Tuning an antibody Fv against a NifX-family protein

Our target is a predicted Fe-Mo cluster-binding protein of the NifX family, from an unclassified Butyrivibrio: MKYQVALASYSGENIDLHFGRCVKFLIAEITDNANWEYVDEIDTGLACNGGCDHENIEAVAEKISHCKYALSARIGPGAARILLSKGIKALEIENEIDQAIEKLMIYDRARSDRAVVENT

Our starting antibody Fv is: VH: QVQLQQSGPRLVRPSQTLSLTCAISGDSITSSRLRWSWIRQSPSRGLEWLGRTYYHNTWSNDYAVSVKSRITVNPDTSRNQFTLQLNSVTPEDTALYYCARSIRGRRRPSFRLDYWGQGTLVTVSS VL: QSALTQPASVSGSPGQSITISCTGTSSDIGGGNDVSWYQQHPDKAPKVLLYEVSKRASGVSSRFSGSKSGNTASLTISGLQAEDQADYHCSSRDRLFLYVFGGGTKLTVL

The site combines target strands, including Trp36 through Glu41 and a stretch bearing Lys24 and Leu26, with a loop from Ser9 to Glu13. Numbering is sequential along each chain. Antibody residues are introduced as heavy-chain or light-chain, and the partners they contact always belong to the target. All structures and binding effects here are computed, and would need testing at the bench. Each round modifies the best design so far, the baseline.

In round one, the variant with heavy-chain Arg106→Met and Arg107→Ile is predicted to be strongly affinity-lowering. In CDR-H3, Arg106 forms a salt bridge with Glu37 and pairs backbones with Tyr38, while Arg107 lies against Trp36 and hydrogen-bonds to its backbone. The variant cannot be placed reliably, so lost attraction to this acidic surface is only a plausible explanation.

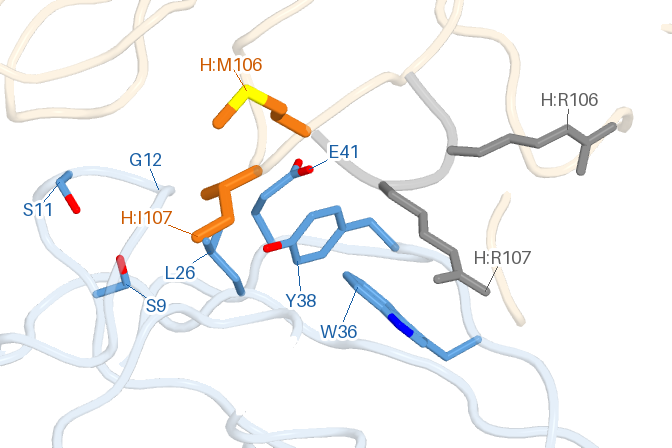
Heavy-chain Arg106→Met and Arg107→Ile on the earlier pose near target Trp36 and Tyr38, with old side chains gray, new ones orange and target residues blue. Each close-up shows one of several predicted models, with close polar atoms joined by dashes; some don't hold up in repeat predictions, and the text doesn't count them.

What heavy-chain Arg104→Tyr and Arg106→Tyr do to predicted binding in round two is leave it about as is. Salt bridges to Glu41 and Glu37 give way to packing and a hydrogen bond to Glu41. Heavy-chain Arg33 and light-chain Arg93 take over the bridges, perhaps compensating. The baseline stays.

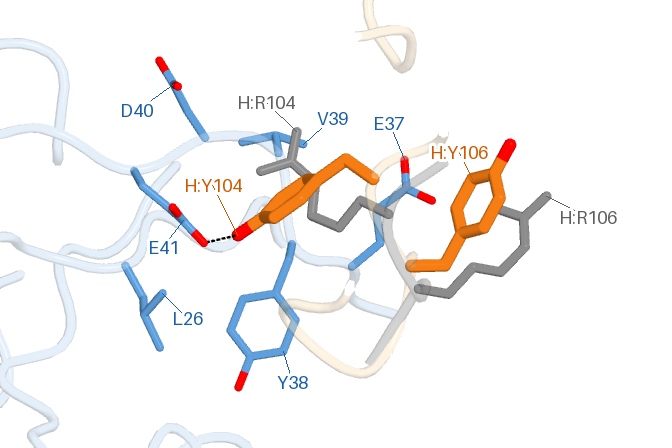
Heavy-chain Arg104→Tyr and Arg106→Tyr beside target Glu37 through Glu41.

Round three brings heavy-chain Arg104→Leu and light-chain Gly31→Ala, and modelled target engagement improves. Leucine gives up the Glu41 salt bridge and a hydrogen bond but still rests on Tyr38 and Val39, while alanine firms up CDR-L1's contact with Tyr10. Either nonpolar contact might account for the gain. Both substitutions enter the baseline.

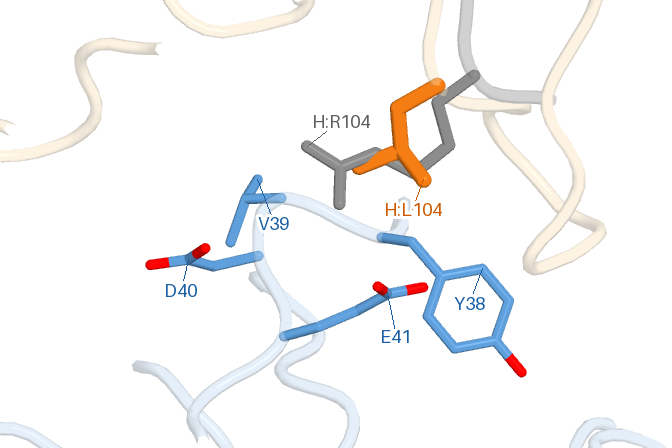
Heavy-chain Arg104→Leu beside target Tyr38 through Glu41.

Predicted affinity after round four's heavy-chain His56→Ile and light-chain Leu98→Gln is sharply reduced. In CDR-H2, isoleucine keeps histidine's contact with Asp40 but loses Val39. Glutamine loses a faint touch on Lys24, and light-chain Asn33 no longer hydrogen-bonds to Glu13. We keep neither.

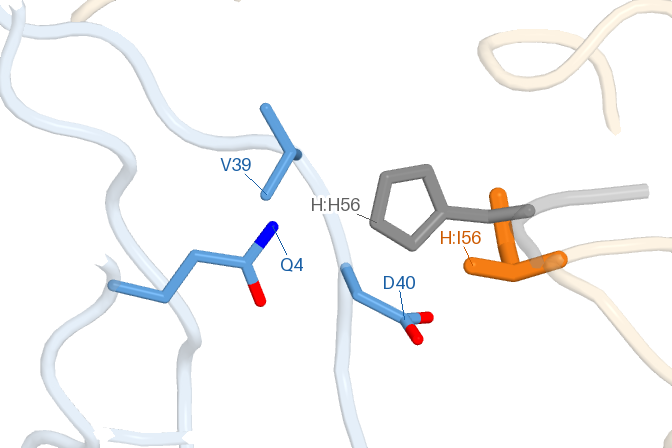
Heavy-chain His56→Ile near target Gln4, Val39 and Asp40.

Round five's variant, heavy-chain Arg35→Tyr with Arg107→Glu, is computed to lower affinity greatly and is dropped. In CDR-H1, Arg35 now bridges to Asp40, whereas tyrosine offers only hydrogen bonds. Glu107 lets go of Trp36. Removing two positive charges and adding a negative one probably suits this acidic strand poorly.

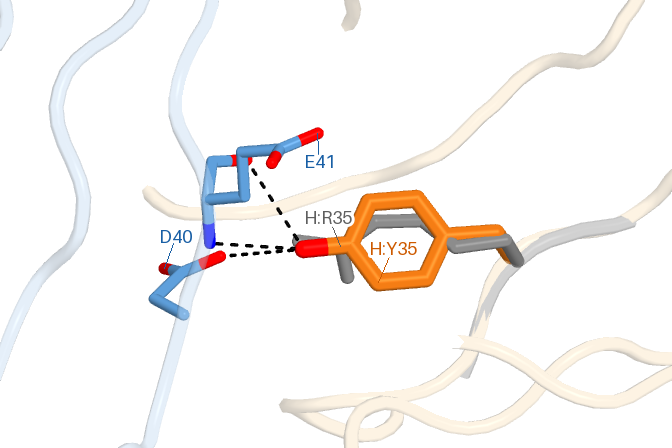
Heavy-chain Arg35→Tyr near target Asp40 and Glu41, with the old binder laid onto the new pose.

In round six, heavy-chain Tyr54→Phe and Arg108→Asn leave expected binding much as it is, so the baseline stands. Without its hydroxyl, position 54 loses hydrogen bonds to Asp40 and the Glu41 backbone, and asparagine forfeits the Glu13 salt bridge. Broader packing by heavy-chain Leu104 may offset this.

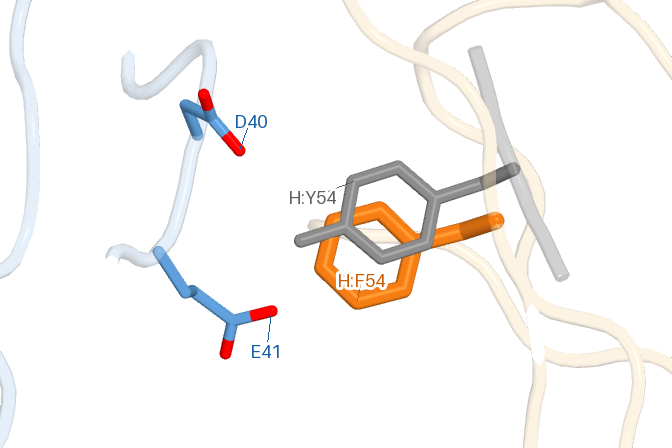
Heavy-chain Tyr54→Phe beside target Asp40 and Glu41.

The effect of round seven's heavy-chain Arg107→Trp and light-chain Arg95→Gln is reduced predicted engagement, and neither is kept. Tryptophan preserves the Trp36 contacts and glutamine adds a hydrogen bond to Tyr10, although heavy-chain Arg106 loses packing against Glu37. These contacts explain little; the lost positive charges may matter more.

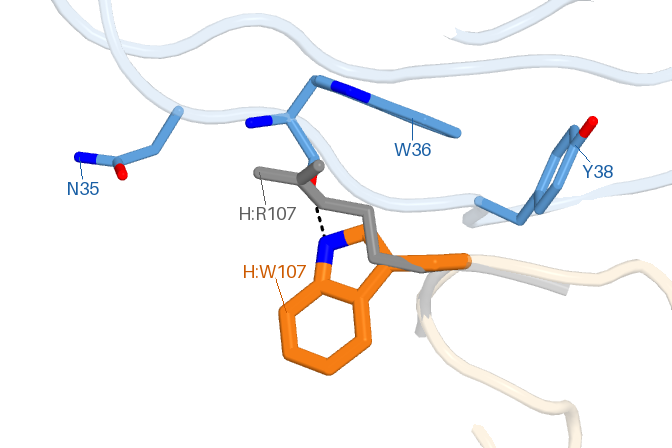
Heavy-chain Arg107→Trp near target Asn35, Trp36 and Tyr38.

In round eight, computed affinity after heavy-chain Arg33→Tyr and light-chain Arg95→Tyr falls far below the baseline. Position 33 exchanges a hydrogen bond to the Tyr38 backbone for packing against Val39, while position 95 stays against Tyr10. Again two arginines disappear, with little change in contacts.

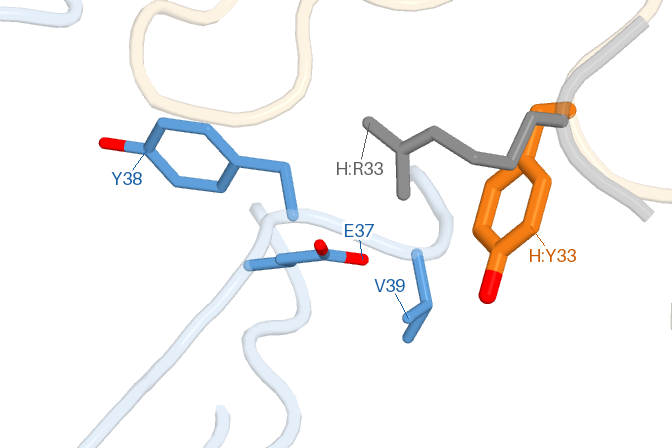
Heavy-chain Arg33→Tyr beside target Glu37, Tyr38 and Val39.

Round nine's variant, heavy-chain Arg35→Asp with light-chain Arg93→His, is predicted to be severely affinity-lowering and is discarded. The arginines form salt bridges with Asp40 and Glu41, respectively. No dependable binding arrangement emerges without them, and aspartate would plausibly repel those acids.

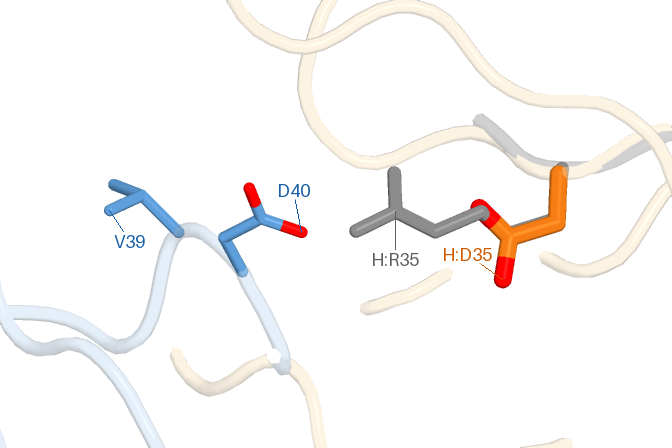
Heavy-chain Arg35→Asp laid onto the earlier pose near target Val39 and Asp40.

What heavy-chain Leu104→Val and Arg108→Lys do in round ten is leave modelled binding roughly unchanged. The shorter valine no longer holds Tyr38 and Val39, and lysine merely grazes Glu13, suggesting that the old packing and salt bridge are dispensable. We retain the baseline.

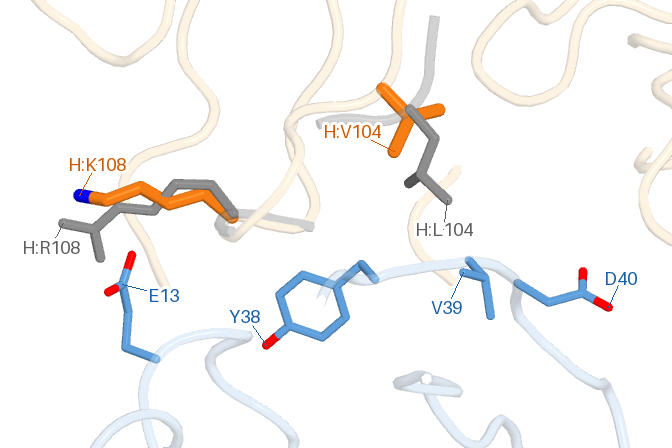
Heavy-chain Leu104→Val and Arg108→Lys near target Glu13, Tyr38 and Val39.

With heavy-chain Arg33→Asn and light-chain Leu96→Glu in round eleven, predicted engagement is greatly reduced relative to the baseline. Arg33 hydrogen-bonds to the Tyr38 backbone, and the backbone of Leu96 to Lys24. The variant's placement is uncertain, but its more negative charge may be unfavorable.

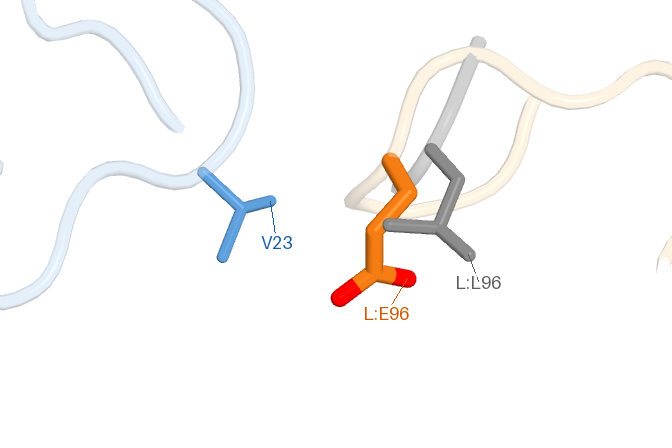
Light-chain Leu96→Glu near target Val23.

Expected affinity after round twelve's heavy-chain Arg107→Leu and light-chain Ala31→Thr is much reduced. Leucine only brushes Trp36, losing the hydrogen bond to its backbone, and threonine contacts Ser11 instead of Tyr10. Either loosened contact could contribute, and we drop both substitutions.

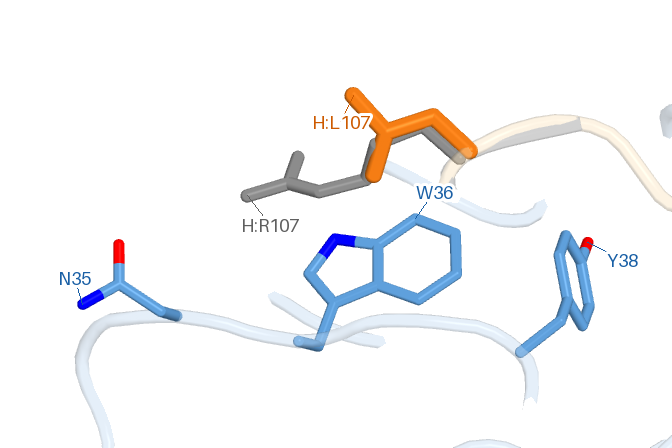
Heavy-chain Arg107→Leu near target Asn35, Trp36 and Tyr38.

Round thirteen's variant, heavy-chain Tyr54→Trp with light-chain Arg95→Tyr, is predicted to enhance affinity and becomes the baseline. Tryptophan keeps the hydrogen bond to Asp40 but loses the one to Glu41, and tyrosine replaces arginine against Tyr10, so the contacts leave the gain unexplained. Tyr95 also appears in round eight, which casts suspicion on heavy-chain Arg33→Tyr there.

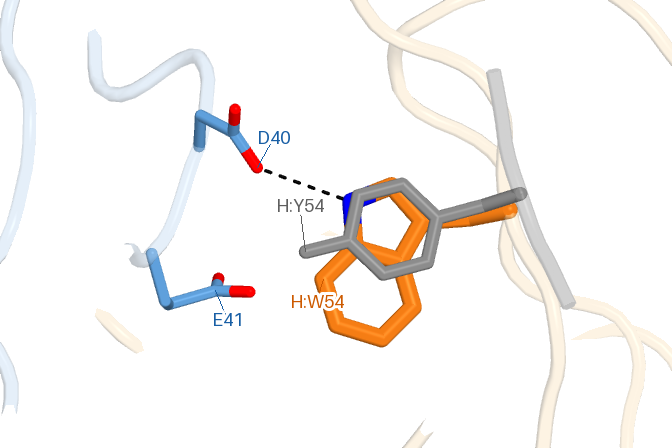
Heavy-chain Tyr54→Trp beside target Asp40 and Glu41.

What heavy-chain Ser32→Met and light-chain Phe97→Gln do to computed binding in round fourteen is weaken it. Methionine makes fuller contact with Val39, but glutamine, in CDR-L3, reaches only Lys24 where phenylalanine also covers Leu26. Uncovering that hydrophobic side chain may be the cost. Neither is kept.

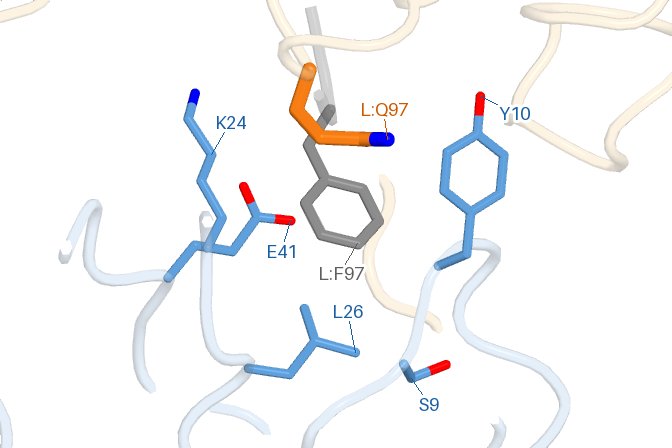
Light-chain Phe97→Gln near target Tyr10, Lys24 and Leu26.

The effect of heavy-chain Pro109→Val and Phe111→Tyr in round fifteen is improved predicted engagement. Valine sits against Gly12, Leu26 and Tyr38, as proline does. Tyrosine keeps the ring's packing against Glu41 and adds a hydrogen bond, while heavy-chain His56 gains one to Gln4. The hydroxyl is a tempting explanation, but the substitutions come together, and both join the baseline.

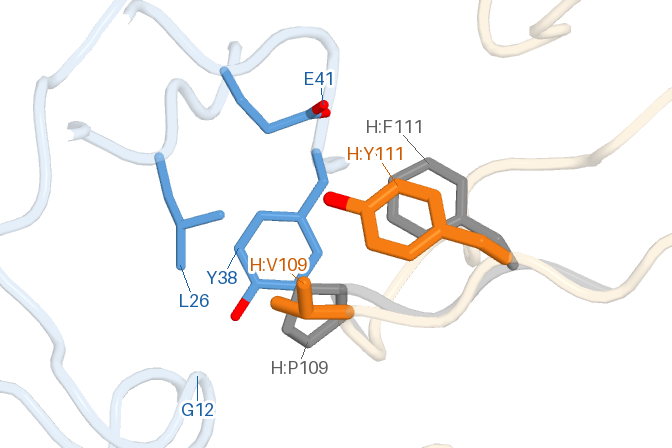
Heavy-chain Pro109→Val and Phe111→Tyr among target Gly12, Leu26, Tyr38 and Glu41.

In round sixteen, modelled affinity after heavy-chain Tyr111→Asn and light-chain Gly32→Tyr drops steeply. Asparagine, apparently too short, loses both the packing and the hydrogen bond at Glu41. The bulky Tyr32 only skims Tyr10, while light-chain Ser27 and Asn33 lose contacts with that loop. The baseline stays.

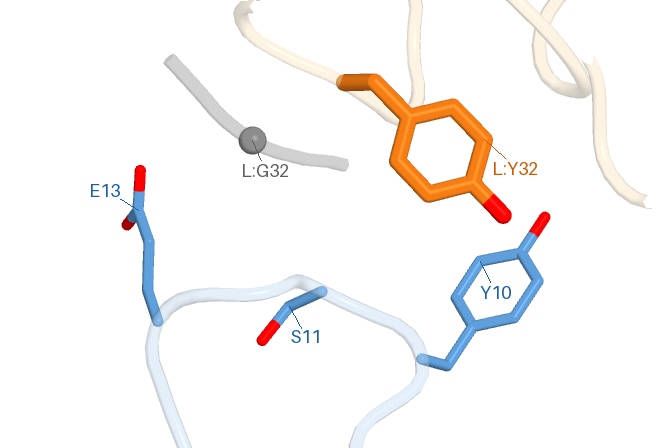
Light-chain Gly32→Tyr beside target Tyr10, Ser11 and Glu13.

Round seventeen's variant, heavy-chain Arg108→Lys with light-chain Leu96→Pro, is predicted to be affinity-preserving. Here lysine maintains the Glu13 salt bridge, and proline keeps the backbone hydrogen bond to Lys24 while adding packing against it and Val23. Other light-chain contacts come and go, perhaps cancelling out. Neither substitution is adopted.

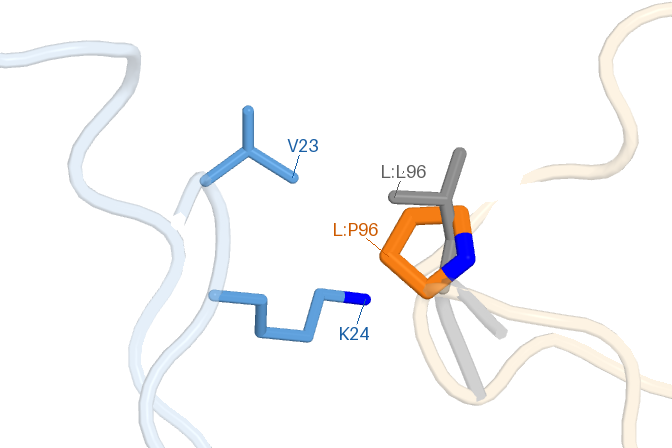
Light-chain Leu96→Pro beside target Val23 and Lys24.

The best design is therefore that of round fifteen, with a confidently modelled interface and far better predicted binding than the start. It carries heavy-chain Tyr54→Trp, Arg104→Leu, Pro109→Val and Phe111→Tyr, plus light-chain Gly31→Ala and Arg95→Tyr.

Its sequence is: VH: QVQLQQSGPRLVRPSQTLSLTCAISGDSITSSRLRWSWIRQSPSRGLEWLGRTWYHNTWSNDYAVSVKSRITVNPDTSRNQFTLQLNSVTPEDTALYYCARSILGRRRVSYRLDYWGQGTLVTVSS VL: QSALTQPASVSGSPGQSITISCTGTSSDIGAGNDVSWYQQHPDKAPKVLLYEVSKRASGVSSRFSGSKSGNTASLTISGLQAEDQADYHCSSRDYLFLYVFGGGTKLTVL

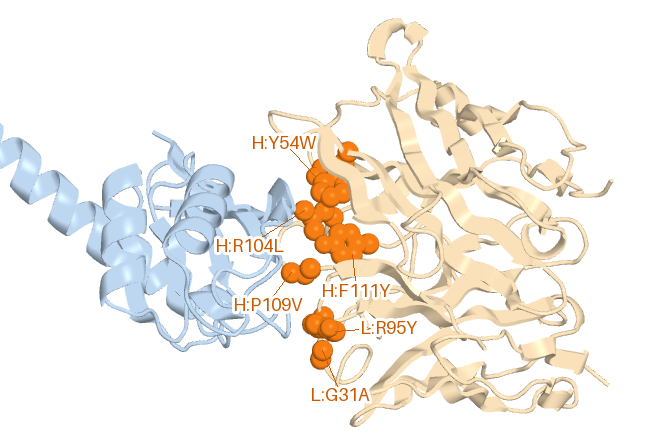
The final complex, with the target pale blue, the binder pale orange and substituted side chains as orange spheres.

So what does this target want? The predictions favor positive charge facing its acidic strand: heavy-chain Arg35 by Asp40 and Glu41, Arg106 at Glu37 and Arg107 against Trp36. Around Asp40 and Glu41 they also favor rings that can hydrogen-bond, namely heavy-chain Trp54, His56 and Tyr111. Target Leu26 takes nonpolar cover from heavy-chain Val109 and light-chain Phe97, and target Tyr10 takes the small light-chain Ala31 and aromatic Tyr95. Heavy-chain positions 104 and 108 tolerate several side chains.

The predictions argue against adding acidic residues, removing the arginines at heavy-chain 33, 35 and 107 or light-chain 93, enlarging light-chain Ala31 or Gly32, and replacing contacting rings with smaller side chains. Because every round pairs two substitutions, each of these preferences remains an inference.